# Reading a nanobody interface with an FCP1 homology domain

The target is an FCP1 homology domain-containing protein from Candidatus Curtissbacteria, and the sequence shown may be one domain of it. The binding site consists of helical segments and the short loop between them, mixing nonpolar side chains with polar and charged ones.

Target sequence: MKALPKNIYIDIDGVILTKGGVPAQHLDKFLTYILSKYSVFWLTSRCHGDSKYTIKYLSQFLLPDSLSLAGKIKPTDFRLDKTEAIDFGKKFFWLDDELFASEVNTLREHDKYDSWIEVNLIKNPHQLIHLINNKLCL

Starting nanobody (VHH), 117 residues: EVQLVESGGGLVQPGGSLTLSCAASGFTFSEYGMAWYRQAPGKKRELVAFIRPGGTPIYMDSVKGRFTISRDNAKNSVYLQMNSLRAEDTAVYYCAALDLDTVKFSWGQGTLVTVSS

The two are predicted to dock like this:
């Protein structure tokens, strides 16, 4: 079994929290699966290179079991845009609801635009479980 | 060093009420999330209710409207008021403390609640 991306980069807003701070549907099953199969990293302005800032923010919204899973996600840091924290030498997926134009351009320059998985929990509230079954499985 | 001591369990008839208490020590109580979990015989331990450091509670659907979690930071205590008890509420109830910096749980030894005619 190979050719699967090794890294997953994941945003918070629009990906694991919906509008109004509601946890995404299927969150615990989703996090359990990706943590078992991938190296998982936060890619969010809420992290600042230390997962405790992310966990403190999420503690306002997530159940304790969900927080425990989120605590296993590794931190990143970036200054201008999220691509600064991506290891382009490895295969990866990037789960985010929207990218800046500069981020899209950087992905295209590395021939990695298809590594972005657009998440839209408004239109597809069950998307996280569909991702397990369709894109993230082998 | 972290200690959580549950009390208040016992035998109660369906439709009855019971209050569980958990006395905590060995940590800065006001900074921790506090939870009640329960484990019925042959079942996995499950969350019942969680109360954040700021006092905002969350309940599982199976107990919402019947159970109330509260905390008293001055007494380092968390409580579970259980009303309208049903046979399926029979379980050992565990107090849990969640360190929000490390995302690690500490557990009490549990108190048995039996709901039976």
């Amino acid at each position: 079994m190979k050719a699967l991306p090794k890294n997953i980069y994941i945003d918070i807003d629009g990906v694991i929290l919906t509008k109004g701070g509601v946890p995404a549907q299927h969150l615990d099953k989703f996090l359990t699966y990706i943590l078992s199969k991938y190296s998982v990293f936060w890619l969010t302005s809420r992290c600042h290179g230390d997962s405790k800032y992310t966990i403190k923010y999420l503690s306002q919204f997530l159940l304790p079991d969900s927080l425990s899973l989120a605590g296993k996600i590794k931190p990143t840091d970036f200054r201008l845009d999220k691509t600064e924290a991506i290891d382009f030498g490895k295969k990866f997926f990037w789960l985010d609801d929207e990218l800046f134009a500069s981020e899209v351009n950087t992905l295209r320059e590395h021939d990695k635009y298809d590594s972005w998985i657009e998440v839209n929990l408004i239109k597809n509230p069950h998307q996280l479980i569909h991702l397990i079954n369709n894109k993230l499985c082998l | 060093e972290v200690q959580l001591v549950e009390s208040g369990g016992g035998l109660v008839q369906p439709g009855g009420s019971l209050t569980l208490s958990c006395a905590a020590s060995g940590f800065t109580f006001s900074e921790y999330g506090m939870a009640w979990y329960r484990q019925a015989p042959g079942k996995k331990r499950e969350l019942v209710a969680f109360i954040r450091p700021g006092g905002t509670p969350i309940y599982m659907d199976s107990v919402k409207g019947r159970f109330t979690i509260s905390r008293d930071n001055a007494k380092n205590s968390v409580y579970l008021q259980m009303n309208s008890l049903r046979a399926e509420d029979t379980a050992v109830y565990y107090c849990a403390a969640l360190d929000l910096d490390t995302v690690k749980f500490s557990w009490g030894q549990g108190t048995l609640v039996t709901v039976s005619s």

Numbering runs sequentially along each chain and follows no antibody scheme. All structures and binding outcomes here are computed predictions, with no measurements behind them.

Every substitution is in the binder, in either its framework or its complementarity-determining regions (CDRs). Each candidate is built on the best design so far and compared with it, and only a substitution that improves on that design is carried forward.

## Candidate 1: Lys104Glu

Lys104, in CDR3, has no persistent contact with the target, and glutamate reverses its charge. The substitution is predicted to be tolerated, with no gain. Glu104 also stays out of the interface, which probably explains why either charge serves.

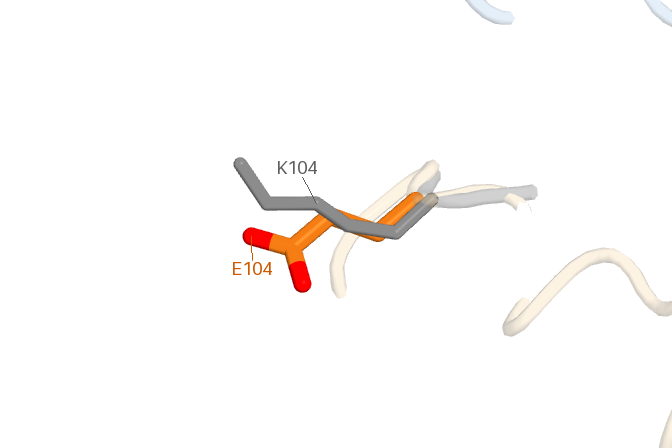
Lys104Glu is shown with the old side chain in gray and the new in orange; target residues, blue in close-ups, are too distant to appear here. In every panel, a dashed line is a polar contact in that particular model; only those that persist from model to model count as bonds in the text.

## Candidate 2: Arg52His

Histidine replaces Arg52 of CDR2, which rests against target Gln60 and hydrogen-bonds to its backbone. The result is a poorer predicted binder.

His52 hydrogen-bonds to target Ser59 and touches both Ser59 and Gln60. Elsewhere, binder Phe50 reaches target Leu67 and binder Leu100 reaches target Ile55, while binder Tyr37 loses its packing against target Asp65. The added contacts apparently fail to make up for arginine's reach or charge.

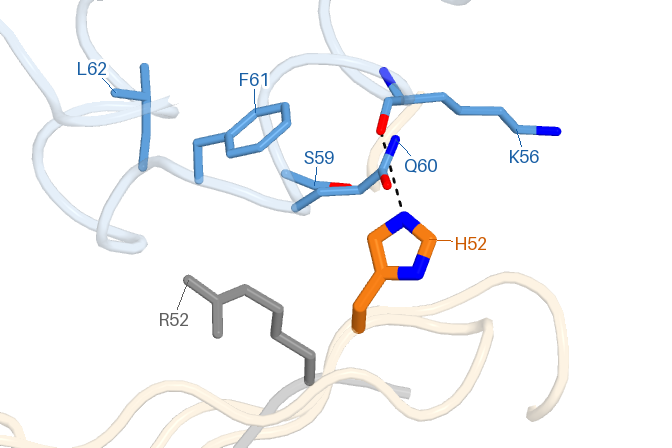
Arg52His is shown with target Lys56, Ser59, Gln60, Phe61 and Leu62.

## Candidate 3: Arg52Gln

The same arginine, with its bond to the backbone of target Gln60, becomes glutamine. This candidate is predicted to bind more weakly. Gln52 still touches Gln60, but hydrogen-bonds to the backbone of target Ser59. Glutamine is shorter and uncharged, so a backbone hydrogen bond alone seems insufficient here.

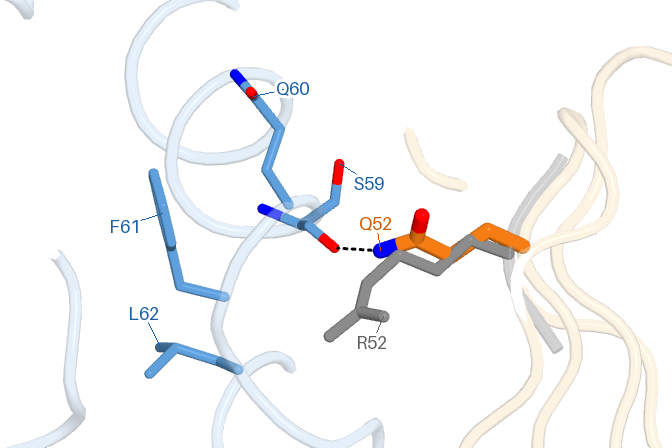
Arg52Gln appears beside target Ser59, Gln60, Phe61 and Leu62.

## Candidate 4: Leu100Phe

Leu100 of CDR3 lies against target Ser59 and is exchanged for the larger, aromatic phenylalanine. Predicted binding is about the same. The ring keeps the Ser59 contact and adds target Leu67, suggesting that the position has room for extra bulk but gains little from it.

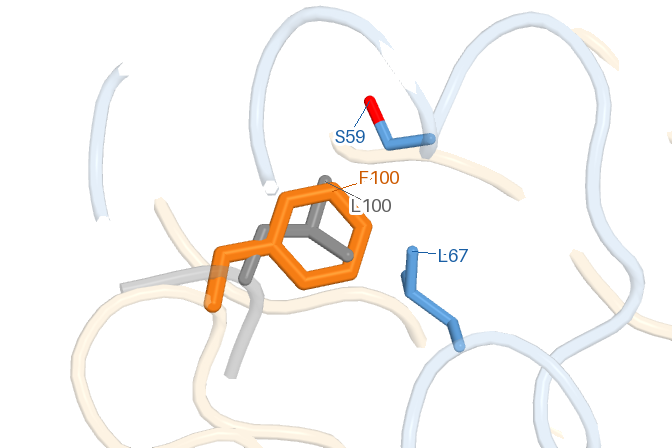
Leu100Phe is shown with target Ser59 and Leu67.

## Candidate 5: Leu98Ile

In CDR3, Leu98 touches target Pro64. Its isomer isoleucine branches closer to the backbone. The change is predicted to be tolerated, although Ile98 holds no consistent contact with the target. Leucine's contact with the proline therefore seems to contribute little.

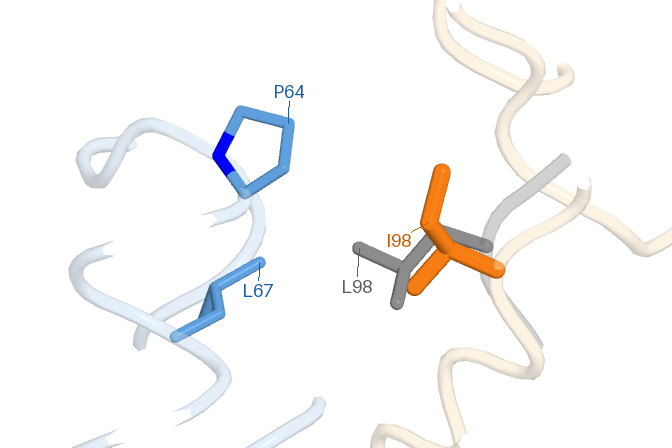
Leu98Ile is shown near target Pro64 and Leu67.

## Candidate 6: Arg52Tyr

Tyrosine puts a hydroxyl-bearing ring where Arg52 meets target Gln60 and its backbone. By the model, this candidate is less likely to bind. It cannot be placed reliably on the target, so its contacts are unknown. A rigid ring may be unable to follow the path of arginine's flexible chain.

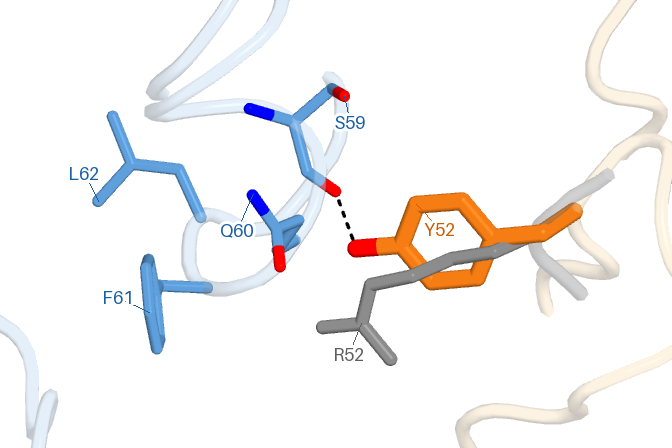
Arg52Tyr is shown with target Ser59, Gln60, Phe61 and Leu62.

## Candidate 7: Leu98Met

Flexible, unbranched methionine takes the place of Leu98 beside target Pro64. The candidate is predicted to bind about as well as the best design so far. Met98 touches target Pro64, Leu67 and Ser68. Since isoleucine loses contact and methionine adds it with the same outcome, this position appears indifferent among similarly sized nonpolar side chains.

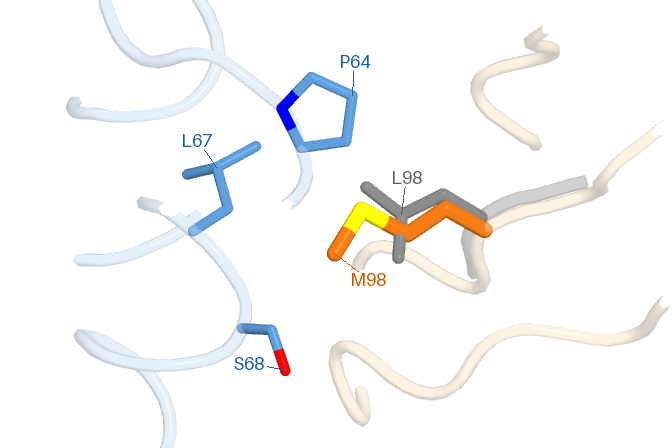
Leu98Met appears with target Pro64, Leu67 and Ser68.

## Candidate 8: Met34Leu

Met34 of CDR1, which makes no lasting contact with the target, becomes leucine. The substitution is predicted to be neutral. Leu34 likewise stays clear of the target, though binder Leu98 gains a contact with target Leu67. A conservative exchange outside the interface probably disturbs little.

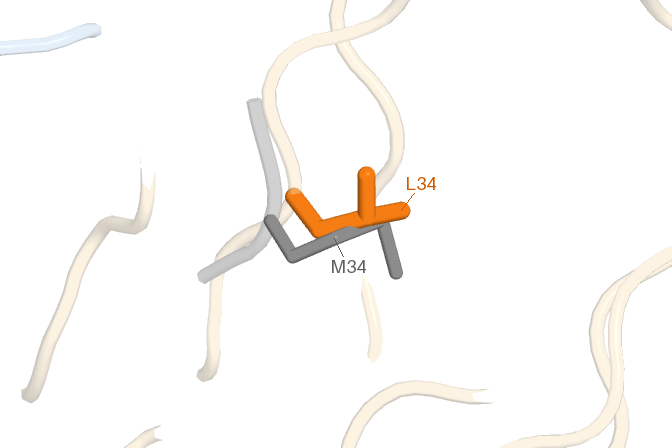
Met34Leu is shown with no target residue near enough to draw.

## Candidate 9: Arg52Phe

Arg52, the hydrogen-bond partner of the target's Gln60 backbone, is changed to phenylalanine. This candidate is predicted to bind far worse, and no dependable bound arrangement emerges. Phenylalanine has neither a charge nor a hydrogen-bonding group on its side chain. Its larger penalty relative to tyrosine is consistent with a need for polarity here.

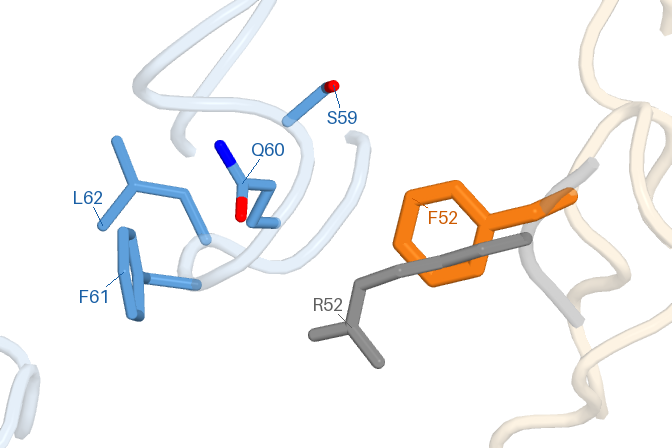
Arg52Phe is shown beside target Ser59, Gln60, Phe61 and Leu62.

## Candidate 10: Phe50Leu

The CDR2 residue Phe50 sits against target Pro64; leucine keeps the position nonpolar but removes the ring. The substitution is predicted to be damaging. The modelled complex is too uncertain to supply contacts, but aromatic faces often pair well with proline rings, and leucine may be a poor stand-in for that flat surface.

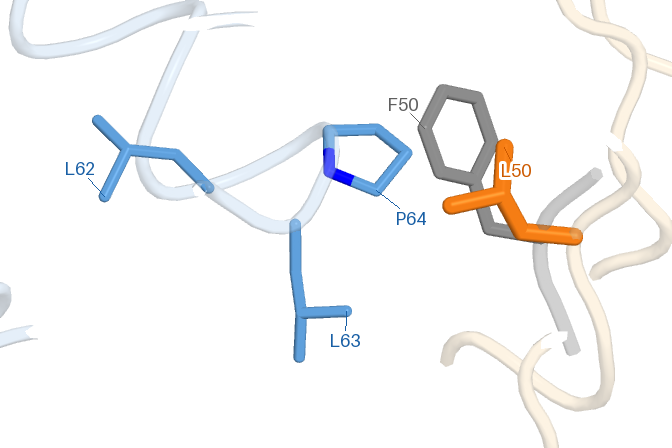
Phe50Leu is shown with target Leu62, Leu63 and Pro64.

## Candidate 11: Phe105Val

Phe105 meets target Pro64 from CDR3 and is replaced by the small, branched valine. The outcome is a much poorer predicted binder, with no trustworthy placement on the target. Valine is probably too short to cover the proline, and it may also alter how CDR3 is supported.

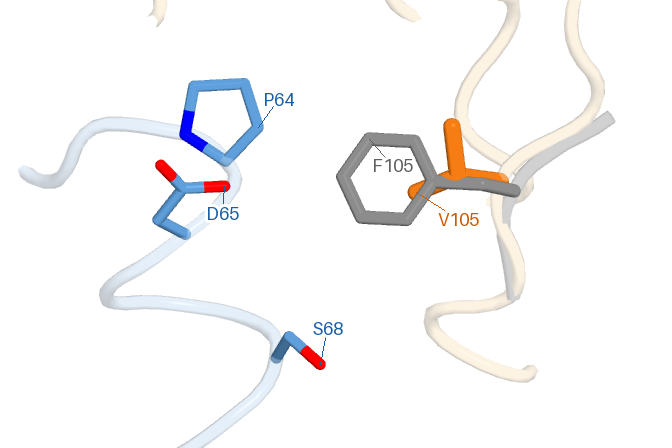
Phe105Val appears near target Pro64, Asp65 and Ser68.

## Candidate 12: Phe50Tyr

Tyrosine adds a hydroxyl to the Phe50 ring that contacts target Pro64. This candidate is predicted to bind more tightly and replaces the starting nanobody as the best design so far.

Tyr50 lies against the same proline and shows no new hydrogen bond to the target, so the contacts do not explain the gain. Taken with the leucine variant, the result suggests that this position favors an aromatic ring.

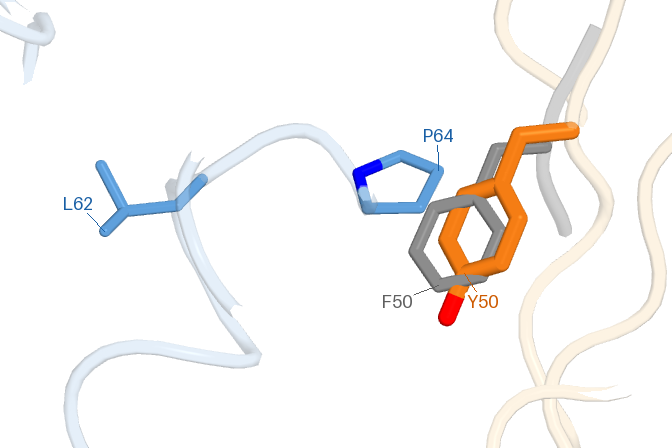
Phe50Tyr is shown with target Leu62 and Pro64.

## Candidate 13: Phe105Tyr

With Tyr50 in place, binder Phe105 touches target Pro64 and Ser68, and it too receives a hydroxyl. The candidate is predicted to bind worse, so phenylalanine stays.

Tyr105 still touches Pro64, though no longer Ser68, and it hydrogen-bonds to target Asp65 and to the backbone of both Pro64 and Asp65. A hydroxyl must give up water to enter an interface, and these bonds may not repay that cost or the shift in packing.

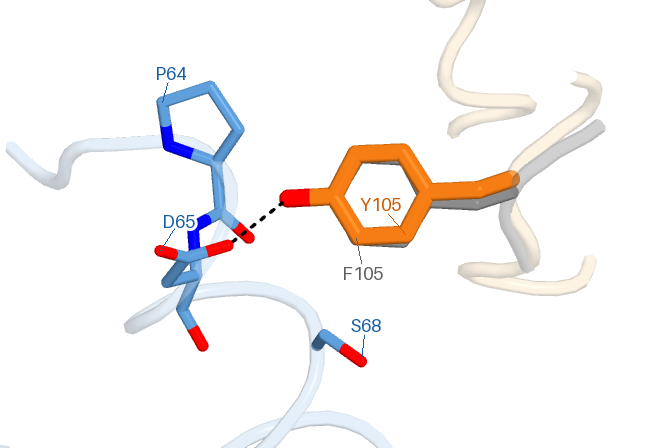
Phe105Tyr is shown with target Pro64, Asp65 and Ser68.

## Candidate 14: Arg52Asn

In the best design so far, Arg52 only grazes target Ser59, Gln60, Phe61 and Leu62. It is replaced by asparagine, a short amide. The substitution is predicted to be severely damaging.

Asn52 retains just a faint contact with Ser59. Lost reach or charge would fit every substitution at this position, although arginine's light contacts here do not account for so large a penalty.

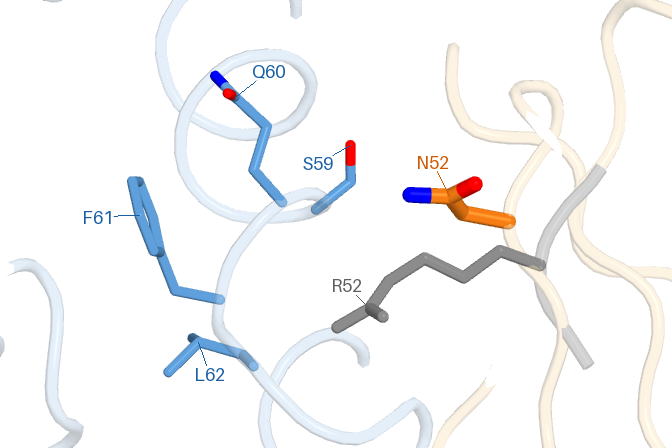
Arg52Asn appears with target Ser59, Gln60, Phe61 and Leu62.

## Candidate 15: Val103Ala

Val103 of CDR3 contacts target Ile55, Leu67, Ser68 and Gly71, and alanine trims it to a methyl group. The change is predicted to be advantageous and is carried forward with Tyr50.

Ala103 touches only Ile55 and Leu67. Valine may crowd this helical surface, whereas a smaller side chain could let the loop settle more comfortably. Touching more residues need not mean fitting better.

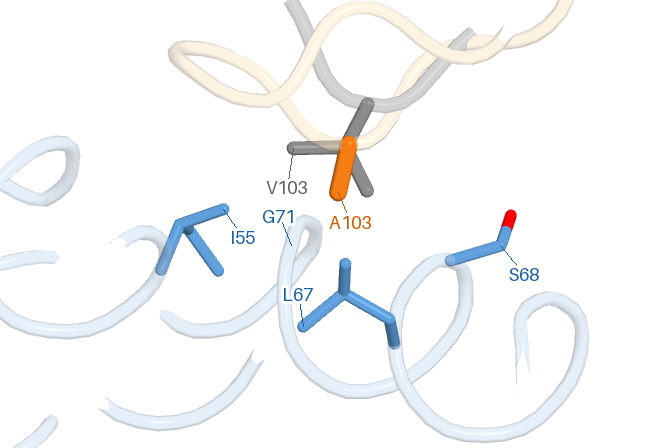
Val103Ala is shown with target Ile55, Leu67, Ser68 and Gly71.

## Candidate 16: Ile58Thr

Ile58 of CDR2 leans on target Leu63. Threonine is similarly branched, but smaller and polar. Predicted binding is essentially unchanged, and isoleucine remains.

Thr58 preserves the Leu63 contact. Binder Arg52 loses the hydrogen bond it makes to the target's Gln60 backbone in the best design so far, and binder Met60 parts from target Leu63. Neither interaction appears essential.

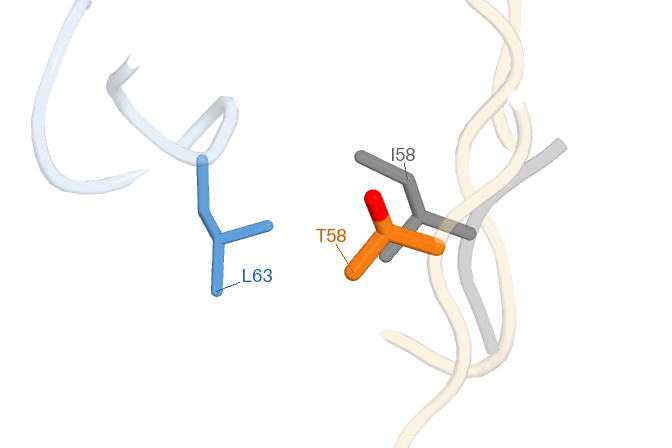
Ile58Thr is shown beside target Leu63.

## Candidate 17: Ile58Val

Valine shortens Ile58, the neighbor of target Leu63, by one carbon. By the model, the candidate is about equally likely to bind, so it is not kept.

Val58 still reaches Leu63. The same contacts of binder Arg52 and Met60 disappear as with threonine, and binder Leu98 picks up target Leu67. A small branched side chain seems sufficient at position 58, polar or not.

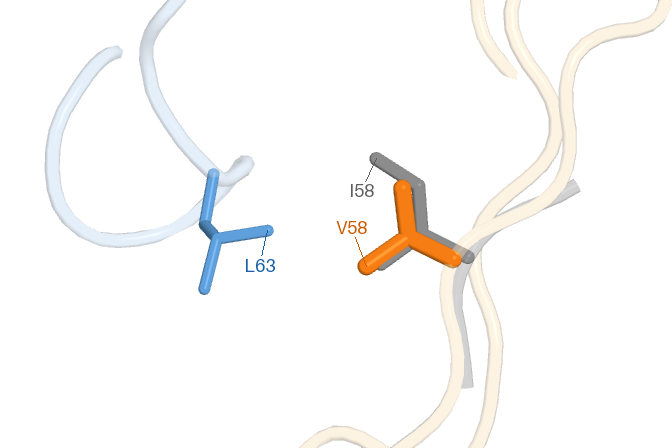
Ile58Val is shown beside target Leu63.

## Candidate 18: Asp101Trp

Asp101 of CDR3 forms a salt bridge with target Lys56, and tryptophan replaces its charge with a broad ring system. The result is a better predicted binder, and the substitution is kept.

Trp101 lies against target Lys52, Tyr53 and Lys56. Binder Leu98 gains target Leu67, while binder Arg52 loses its bond to the target's Gln60 backbone and binder Met60 leaves target Leu63. Those shifts also accompany the neutral Ile58Val, which points to the tryptophan's own contacts as the source of the gain. Exposed salt bridges often contribute little in water, and covering a tyrosine and the nonpolar stems of lysines may be worth more.

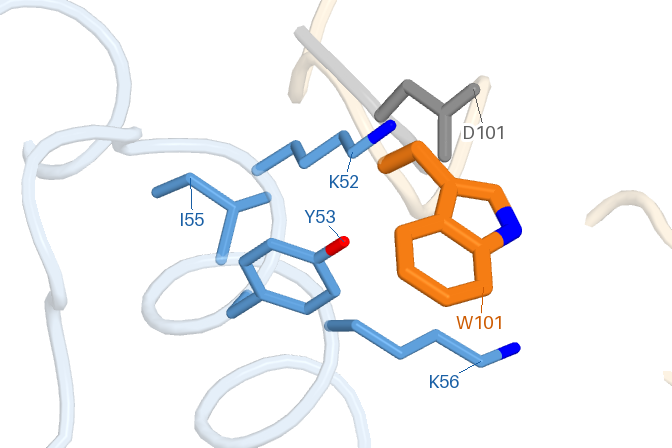
Asp101Trp is shown with target Lys52, Tyr53, Ile55 and Lys56.

## The final design

The best design overall carries Phe50Tyr, Val103Ala and Asp101Trp. It is predicted to bind far better than the starting nanobody, and its interface is modelled with confidence.

Final sequence: EVQLVESGGGLVQPGGSLTLSCAASGFTFSEYGMAWYRQAPGKKRELVAYIRPGGTPIYMDSVKGRFTISRDNAKNSVYLQMNSLRAEDTAVYYCAALDLWTAKFSWGQGTLVTVSS

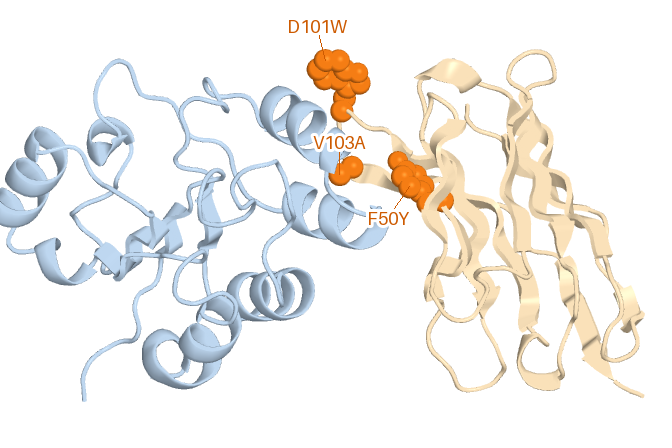
The final complex is shown with the target in pale blue, the binder in pale orange, and the side chains from Phe50Tyr, Val103Ala and Asp101Trp as orange spheres.

## What this target wants from a binder

The predictions favor aromatic rings around target Pro64: tyrosine at binder position 50 and phenylalanine at 105. An added hydroxyl helps at the first and hurts at the second. They also favor tryptophan at 101, against target Lys52, Tyr53 and Lys56, and the small alanine at 103, beside target Leu67. At binder position 52, arginine outranks every replacement tried, and in the final model it hydrogen-bonds to the backbone of target Ser59.

In the framework, Tyr37 hydrogen-bonds to target Asp65 and Leu47 touches target Pro64, though neither is tested by substitution. Binder positions 58, 98 and 100 accept the alternatives tried without predicted gain, as do 34 and 104 outside the interface.

The changes to avoid, by the model, are smaller aliphatic side chains at binder positions 50 and 105, tyrosine at 105, and rings or shorter amides in place of Arg52.